The starting design was an 88-residue minibinder, modelled with one of its strands laid alongside a strand of its target, a fibronectin type III domain-containing protein from Bacteroidota. Nothing here rests on measured binding; all structures and effects are predicted.

Target sequence: MIKFTAFVVIVALRIMYQPSPAQKDIAPFASPSPLPTTTISAPAKLISIDGSIKNNKVILNWEVGDNETADQFEVEKSTDGKNYIMAALVFGTDKSETDKYQFYEKAGSQRFLYRIKLINKDRKTEYSTVVEINPNV

Starting binder: QKFIINNNGLYFELDYGGVEIELELDDNGYYYLSISRKDENGDEKEVQIIAPFSKEKLKKFRKVFKEKIKEILGDKVDVDYIEEKLFQ

Predicted structure:
Amino acid sequence: MIKFTAFVVIVALRIMYQPSPAQKDIAPFASPSPLPTTTISAPAKLISIDGSIKNNKVILNWEVGDNETADQFEVEKSTDGKNYIMAALVFGTDKSETDKYQFYEKAGSQRFLYRIKLINKDRKTEYSTVVEINPNV
Amino acid sequence: QKFIINNNGLYFELDYGGVEIELELDDNGYYYLSISRKDENGDEKEVQIIAPFSKEKLKKFRKVFKEKIKEILGDKVDVDYIEEKLFQ
Repeated sequence: MIKFTAFVVIVALRIMYQPSPAQKDIAPFASPSPLPTTTISAPAKLISIDGSIKNNKVILNWEVGDNETADQFEVEKSTDGKNYIMAALVFGTDKSETDKYQFYEKAGSQRFLYRIKLINKDRKTEYSTVVEINPNV
Repeated sequence: QKFIINNNGLYFELDYGGVEIELELDDNGYYYLSISRKDENGDEKEVQIIAPFSKEKLKKFRKVFKEKIKEILGDKVDVDYIEEKLFQ
């Protein structure tokens, strides 16, 4: 439990020093504002994806524009380009503007096709282009 | 249950019922959770959950963790017990 206890302390300290994004809460209904004044954030967009093998690791990197609206990503992989399984679930960072993400796993002998499924906070989804990773080339 | 500290942060490893669970906090403030076991053919099945370091993300992370453990391991494990040991 030593790691778990230290983890809780680190989380609490980081949360206190990370600026929470100001959530635009609707004022109490005693205020007569007819609509919350919100700036509708643009939907997050996948800008690029790349992948490589290095030191027996598959490494994927992707870049996201309007990142604050990205909820999560699924790293999907397939051997046939038709049937994809999820290799990882990656949470969005909530940072504004552009942000970068990375995934890695141990490379095997099997060729895989990888893609990123972006899931926006409004539940809309977008797929990246497909990246082929072939350990035998 | 093993607990390992390394130069890049804290590392936690738990073996439960033939399932290996590793949790790492990297220097960039990301949690990497890896859940793996061998299937019936001896092949390694692994899924990762990667989350930035925050109290809000940790709550979602625990929920997703329970869902993925149950999806991968089914009724072979006590999911609530594993979560309790990892997250308290």

The binder's fifth strand paired with the target through backbone hydrogen bonds, Q48 with target A87 and L89, and I50 with target L89 and F91. Target F91 was surrounded by binder I49, A51 and P52 and by K57, K60, F61 and V64 of the first helix. Binder K57 and K60 formed salt bridges with target D94 and D71, respectively, while binder L25 and F53 lay against the target helix at I10. Substitutions below are all in the binder, and each design was compared with the baseline, the best design up to that point.

K59R was evaluated for its effect on binding, and the prediction was unfavorable. Neither lysine nor arginine at this site in the first helix held a steady contact with the target. The binder shifted, bringing its F12 against target A6 and its F53 against target L13, but these gains do not explain the decline.

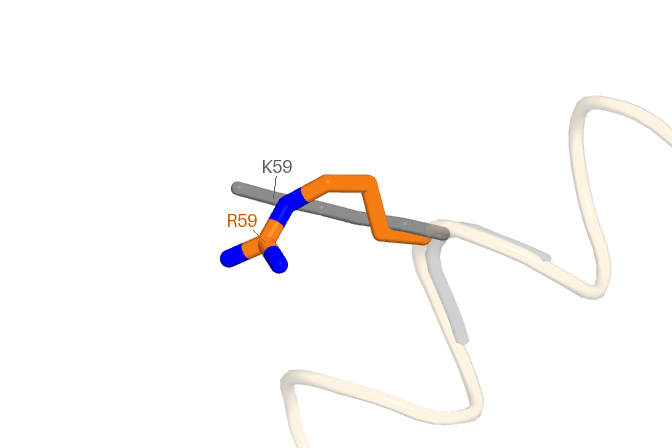
K59R, with no target residue close enough to draw; in the close-ups, old side chains are gray, new ones orange and target residues blue. Throughout, dashed lines are the polar contacts of just the one model drawn; the text counts only contacts that most of the models share.

Q48T, compared with the baseline, was predicted to reduce affinity sharply. Besides pairing with the target strand, the glutamine had rested on target A88 and hydrogen-bonded to the backbone of target Y104. With threonine, the binder could not be placed reliably. Threonine suits strands well, but it may be too short to reach Y104.

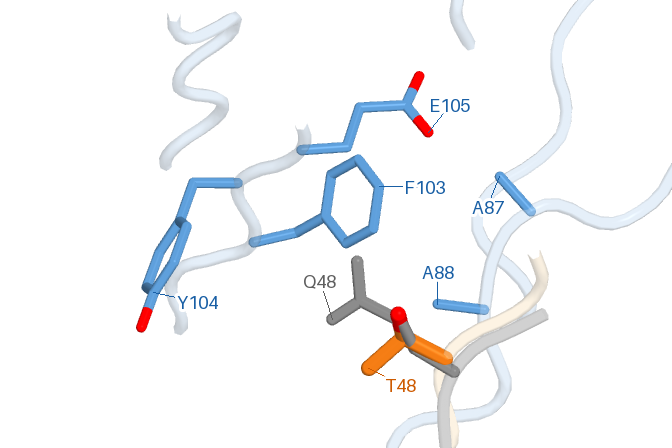
Q48T laid onto the earlier pose, with target A87, A88, F103, Y104 and E105.

Versus the baseline, Q1A bound far worse in the prediction. The glutamine at the binder's N-terminus had no lasting target contact, yet the alanine design had no dependable binding position. The contacts offer no explanation.

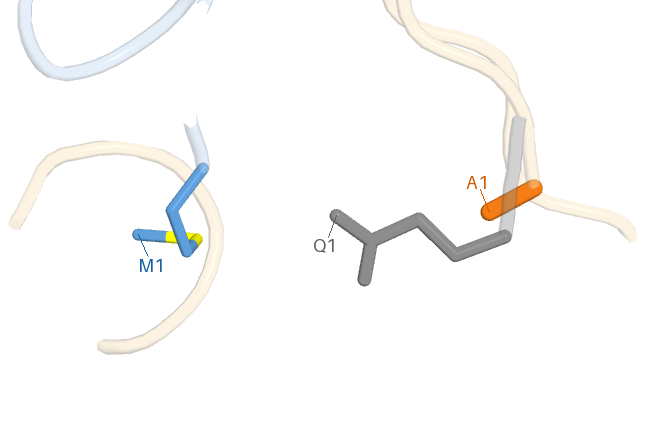
Q1A laid onto the earlier pose, with target M1.

For Y32F with Q48T, predicted affinity was far down. Y32, in the fourth strand, had only grazed target Y104, and the placement of the new design was uncertain. Since Q48T alone had done similar damage, the loss need not be blamed on removing the tyrosine hydroxyl.

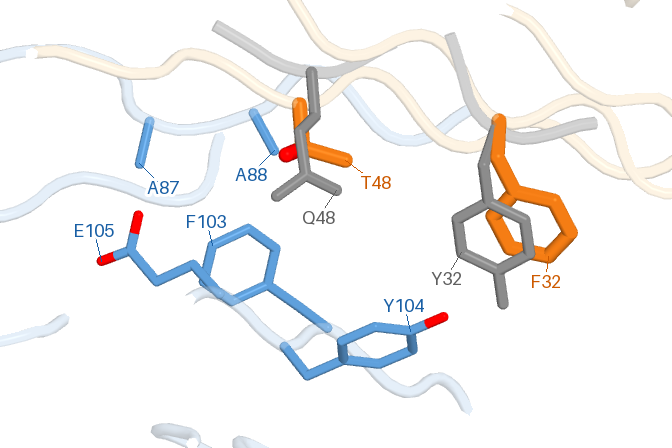
Q48T and Y32F laid onto the earlier pose, with target A87, A88, F103, Y104 and E105.

E46S and K59R were evaluated together, and the computed effect on binding was unfavorable. In the pairing strand, E46 had brushed target A87, whereas serine brushed target M86; position 59 still made no steady contact. The binder moved, gaining contacts from Y32 to target Y104 and from P52 to target T93. It lost those from I49 to target F91 and V64 to target L89, along with K60's hydrogen bond to target Q72. Looser hydrophobic packing may have contributed, but K59R was already unfavorable alone, so the serine's effect is unresolved.

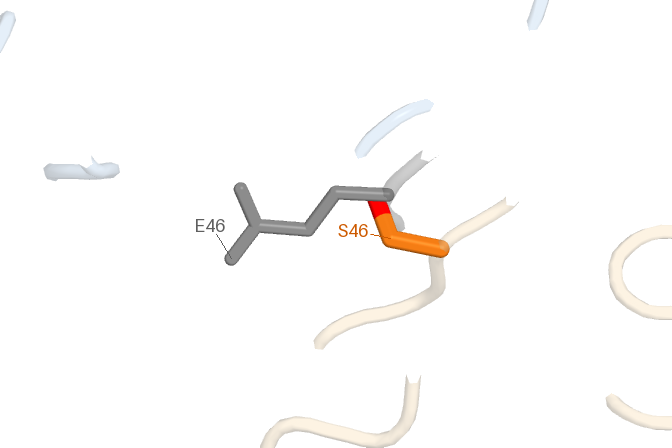
E46S, with no target residue near enough to be drawn.

D26L with Y32F, compared with the baseline, was predicted to reduce affinity. Position 26, in the third strand, engaged the target with neither side chain, and F32 lacked the tyrosine's faint touch on target Y104. As the binder shifted, its P52 came away from target F91. That loss could matter, although it cannot be assigned to either substitution.

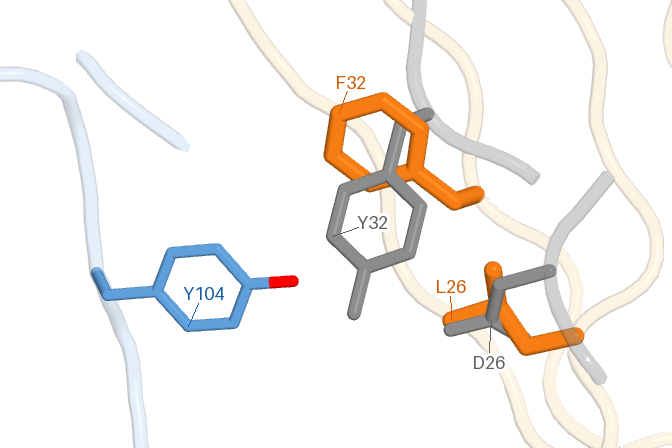
D26L and Y32F, with target Y104.

Versus the baseline, L86R with F87Y was expected to bind worse. Both sit in the second helix, where L86 had skimmed target F4 and F87 had no steady partner. No reliable pose emerged. Both substitutions add polarity and might disturb the helix's own packing, but their effects were not separated.

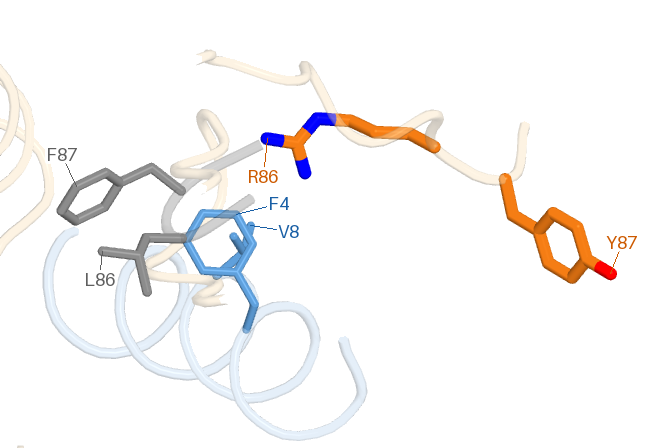
L86R and F87Y laid onto the earlier pose, with target F4 and V8.

With I50K, predicted affinity was down. The isoleucine had bonded through its backbone to target L89 and F91 while its side chain lay on target V90, and the lysine design could not be docked with confidence. Lysine can make the same backbone bonds, so the likely problem was replacing a branched, strand-favoring hydrophobe with a flexible, charged chain beside a valine.

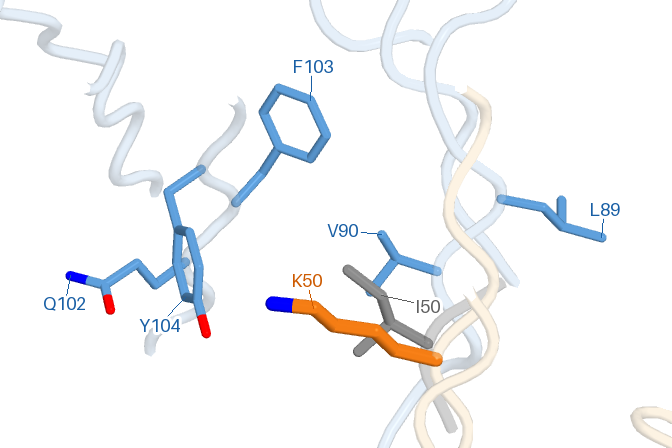
I50K laid onto the earlier pose, with target L89, V90, Q102, F103 and Y104.

Q1V was evaluated next, and the binding prediction was strongly unfavorable. As with alanine, the binder's position became uncertain although no steady contact had been removed. Two nonpolar replacements had now fared badly, suggesting a preference for the polar glutamine that the interface does not account for.

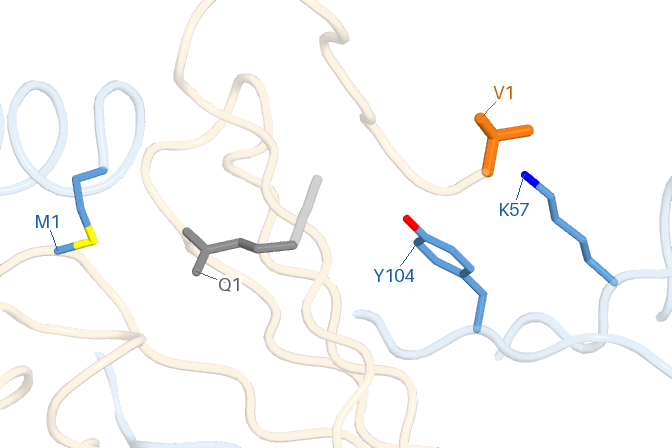
Q1V laid onto the earlier pose, with target M1, K57 and Y104.

E46W, compared with the baseline, was predicted to weaken binding. The glutamate had made only glancing contact with target A87, and tryptophan left the complex without a well-defined arrangement. Its large ring may be hard to accommodate next to the paired strands.

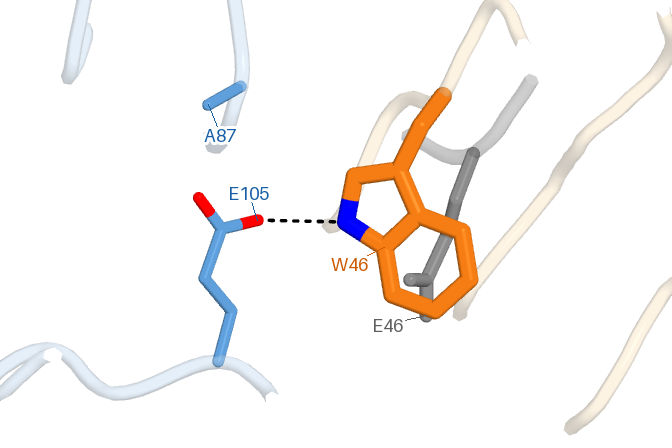
E46W, with target A87 and E105.

Versus the baseline, Y31W with F87M bound worse in the model. Y31, in the fourth strand, had lightly touched target V11, while F87 had no persistent contact. The design could not be positioned reliably. Enlarging one aromatic and removing another might upset the binder's packing, but neither was tested alone.

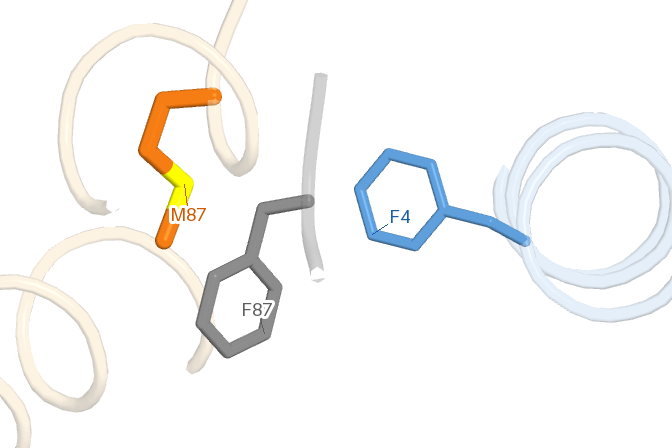
F87M laid onto the earlier pose, with target F4.

For F87L alone, the affinity forecast was down. Neither side chain held on to the target. The binder shifted so that its Y32 met target Y104 and its K60 hydrogen-bonded to the backbone of target D71, which shows that added contacts need not mean a better design.

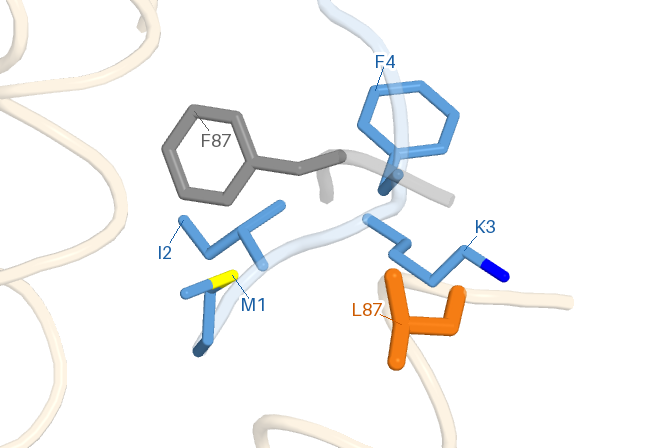
F87L, with target M1, I2, K3 and F4.

Q48R was evaluated for binding, and the prediction was unfavorable. Arginine preserved the strand pairing, the contact with target A88 and the hydrogen bond to the backbone of target Y104. Binder Y32 also settled against target Y104, and binder F53 against target M16. Unlike threonine, arginine kept a defined pose, but reach was evidently not enough; its charge or bulk may fit less well than glutamine's neutral amide.

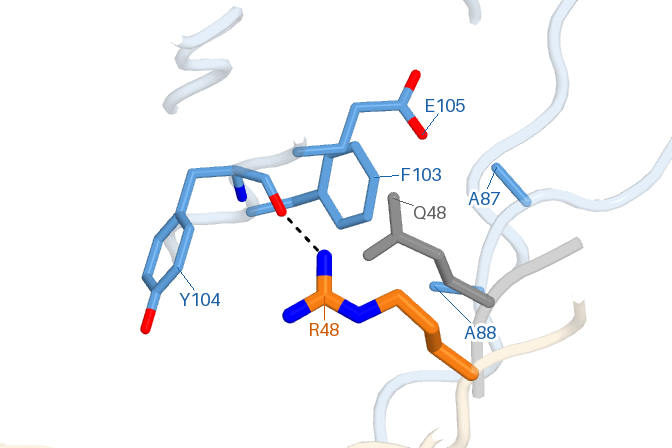
Q48R, with target A87, A88, F103, Y104 and E105.

Y30M, compared with the baseline, was predicted to enhance affinity. The tyrosine, in the fourth strand, had leaned on target T93, whereas methionine made no steady contact. The binder resettled with Y32 against target Y104 and Q48 against target F103, giving up I49's contact with target F91 and K60's hydrogen bond to target Q72. A slimmer, flexible side chain may have allowed better seating, though the Y104 contact had also appeared in poorer designs and cannot be the whole reason. Y30M was carried forward as the new baseline.

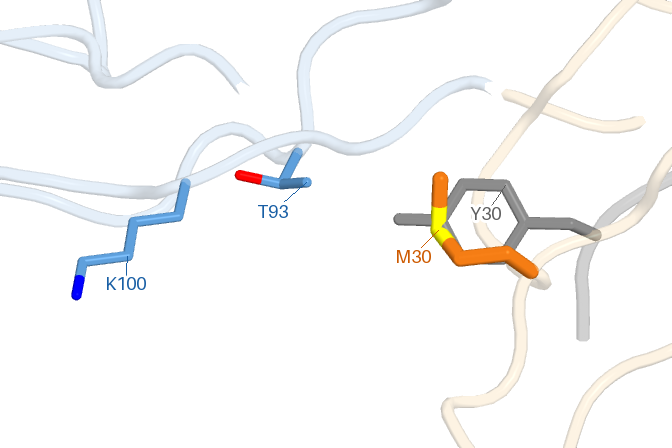
Y30M, with target T93 and K100.

Versus this baseline, Y32F was predicted to bind about equally well. Phenylalanine lay against target Y104 as tyrosine had, despite a shift in pose, suggesting that the ring mattered more than the hydroxyl in this background. The baseline kept Y32.

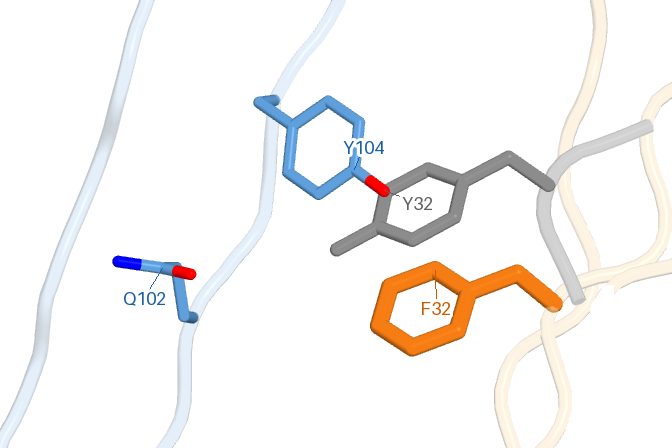
Y32F, with target Q102 and Y104.

For F87L on the Y30M background, predicted affinity was essentially flat. F87 had by now been grazing target I10; leucine did not, but binder L86 moved against I10, perhaps compensating. The same substitution had been unfavorable earlier, so its effect appeared to depend on context. It was not retained.

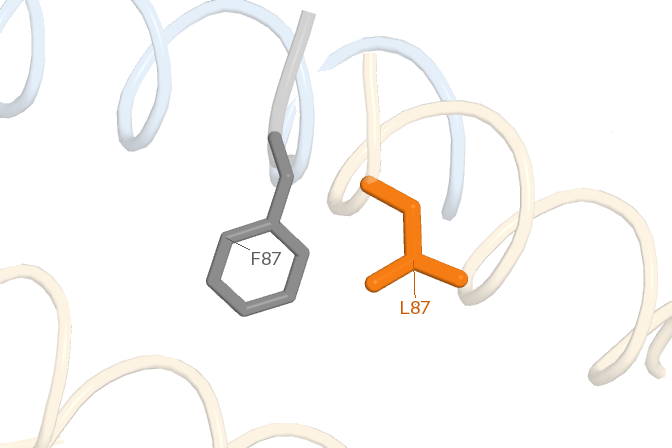
F87L, with no target residue within drawing distance.

L58V and F61M were evaluated together, and the predicted effect on binding was strongly favorable. Both lie in the first helix. Position 58 had no steady target contact before or after, and M61 touched target F91 as lightly as F61 did in the baseline. The binder shifted and I49 regained its contact with target F91, while K60's salt bridge to target D71 and K68's contact with target M86 were lost. Less bulky side chains may have let the helix and strand fit better around F91, though neither substitution can be credited alone. Both joined the baseline.

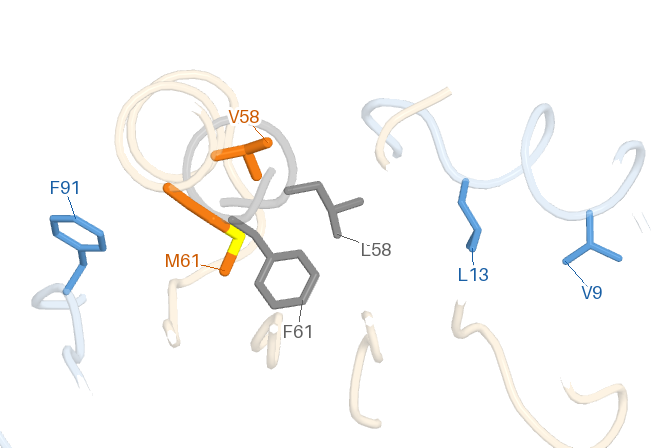
L58V and F61M, with target V9, L13 and F91.

F87Y, compared with that baseline, was predicted to reduce affinity. The pose moved, but neither ring made steady contact with the target, so the cost of the added hydroxyl is unexplained. F87 stayed.

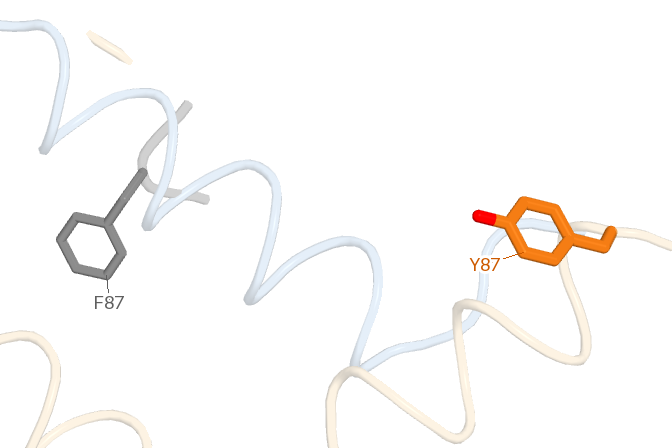
F87Y, with no target residue close enough to show.

The best design overall carried Y30M, L58V and F61M. It was predicted to bind far better than the start, with a confidently modelled interface.

Final binder: QKFIINNNGLYFELDYGGVEIELELDDNGMYYLSISRKDENGDEKEVQIIAPFSKEKVKKMRKVFKEKIKEILGDKVDVDYIEEKLFQ

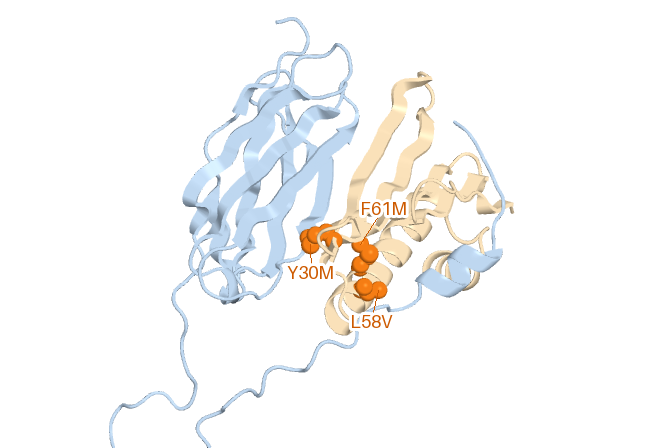
The whole final complex, with the target pale blue, the binder pale orange and the side chains that differ from the start as orange spheres.

For this target, the predictions favor a binder strand that pairs with target A87, L89 and F91. Position 48 is best served by glutamine, which reached target F103 and the backbone of Y104, and position 50 by a hydrophobe such as isoleucine over target V90. Target F91 calls for a largely nonpolar surround, supplied in the final model by binder I49, A51, P52, V64 and the aliphatic part of K60. Around this core, that model placed binder Y32 against target Y104 and binder F3 against target I10, with salt bridges from binder K57 to target D94 and binder D15 to target K3.

The predictions also favor less bulk at the margins of the binder's interface: methionine at 30, which touched target T93 in the final model, and valine at 58 together with methionine at 61. They argue against threonine or arginine at 48, lysine at 50 and tryptophan at 46. Alanine or valine at 1, arginine at 59 and tyrosine at 87 are also best avoided, even though those positions had little or no direct contact with the target.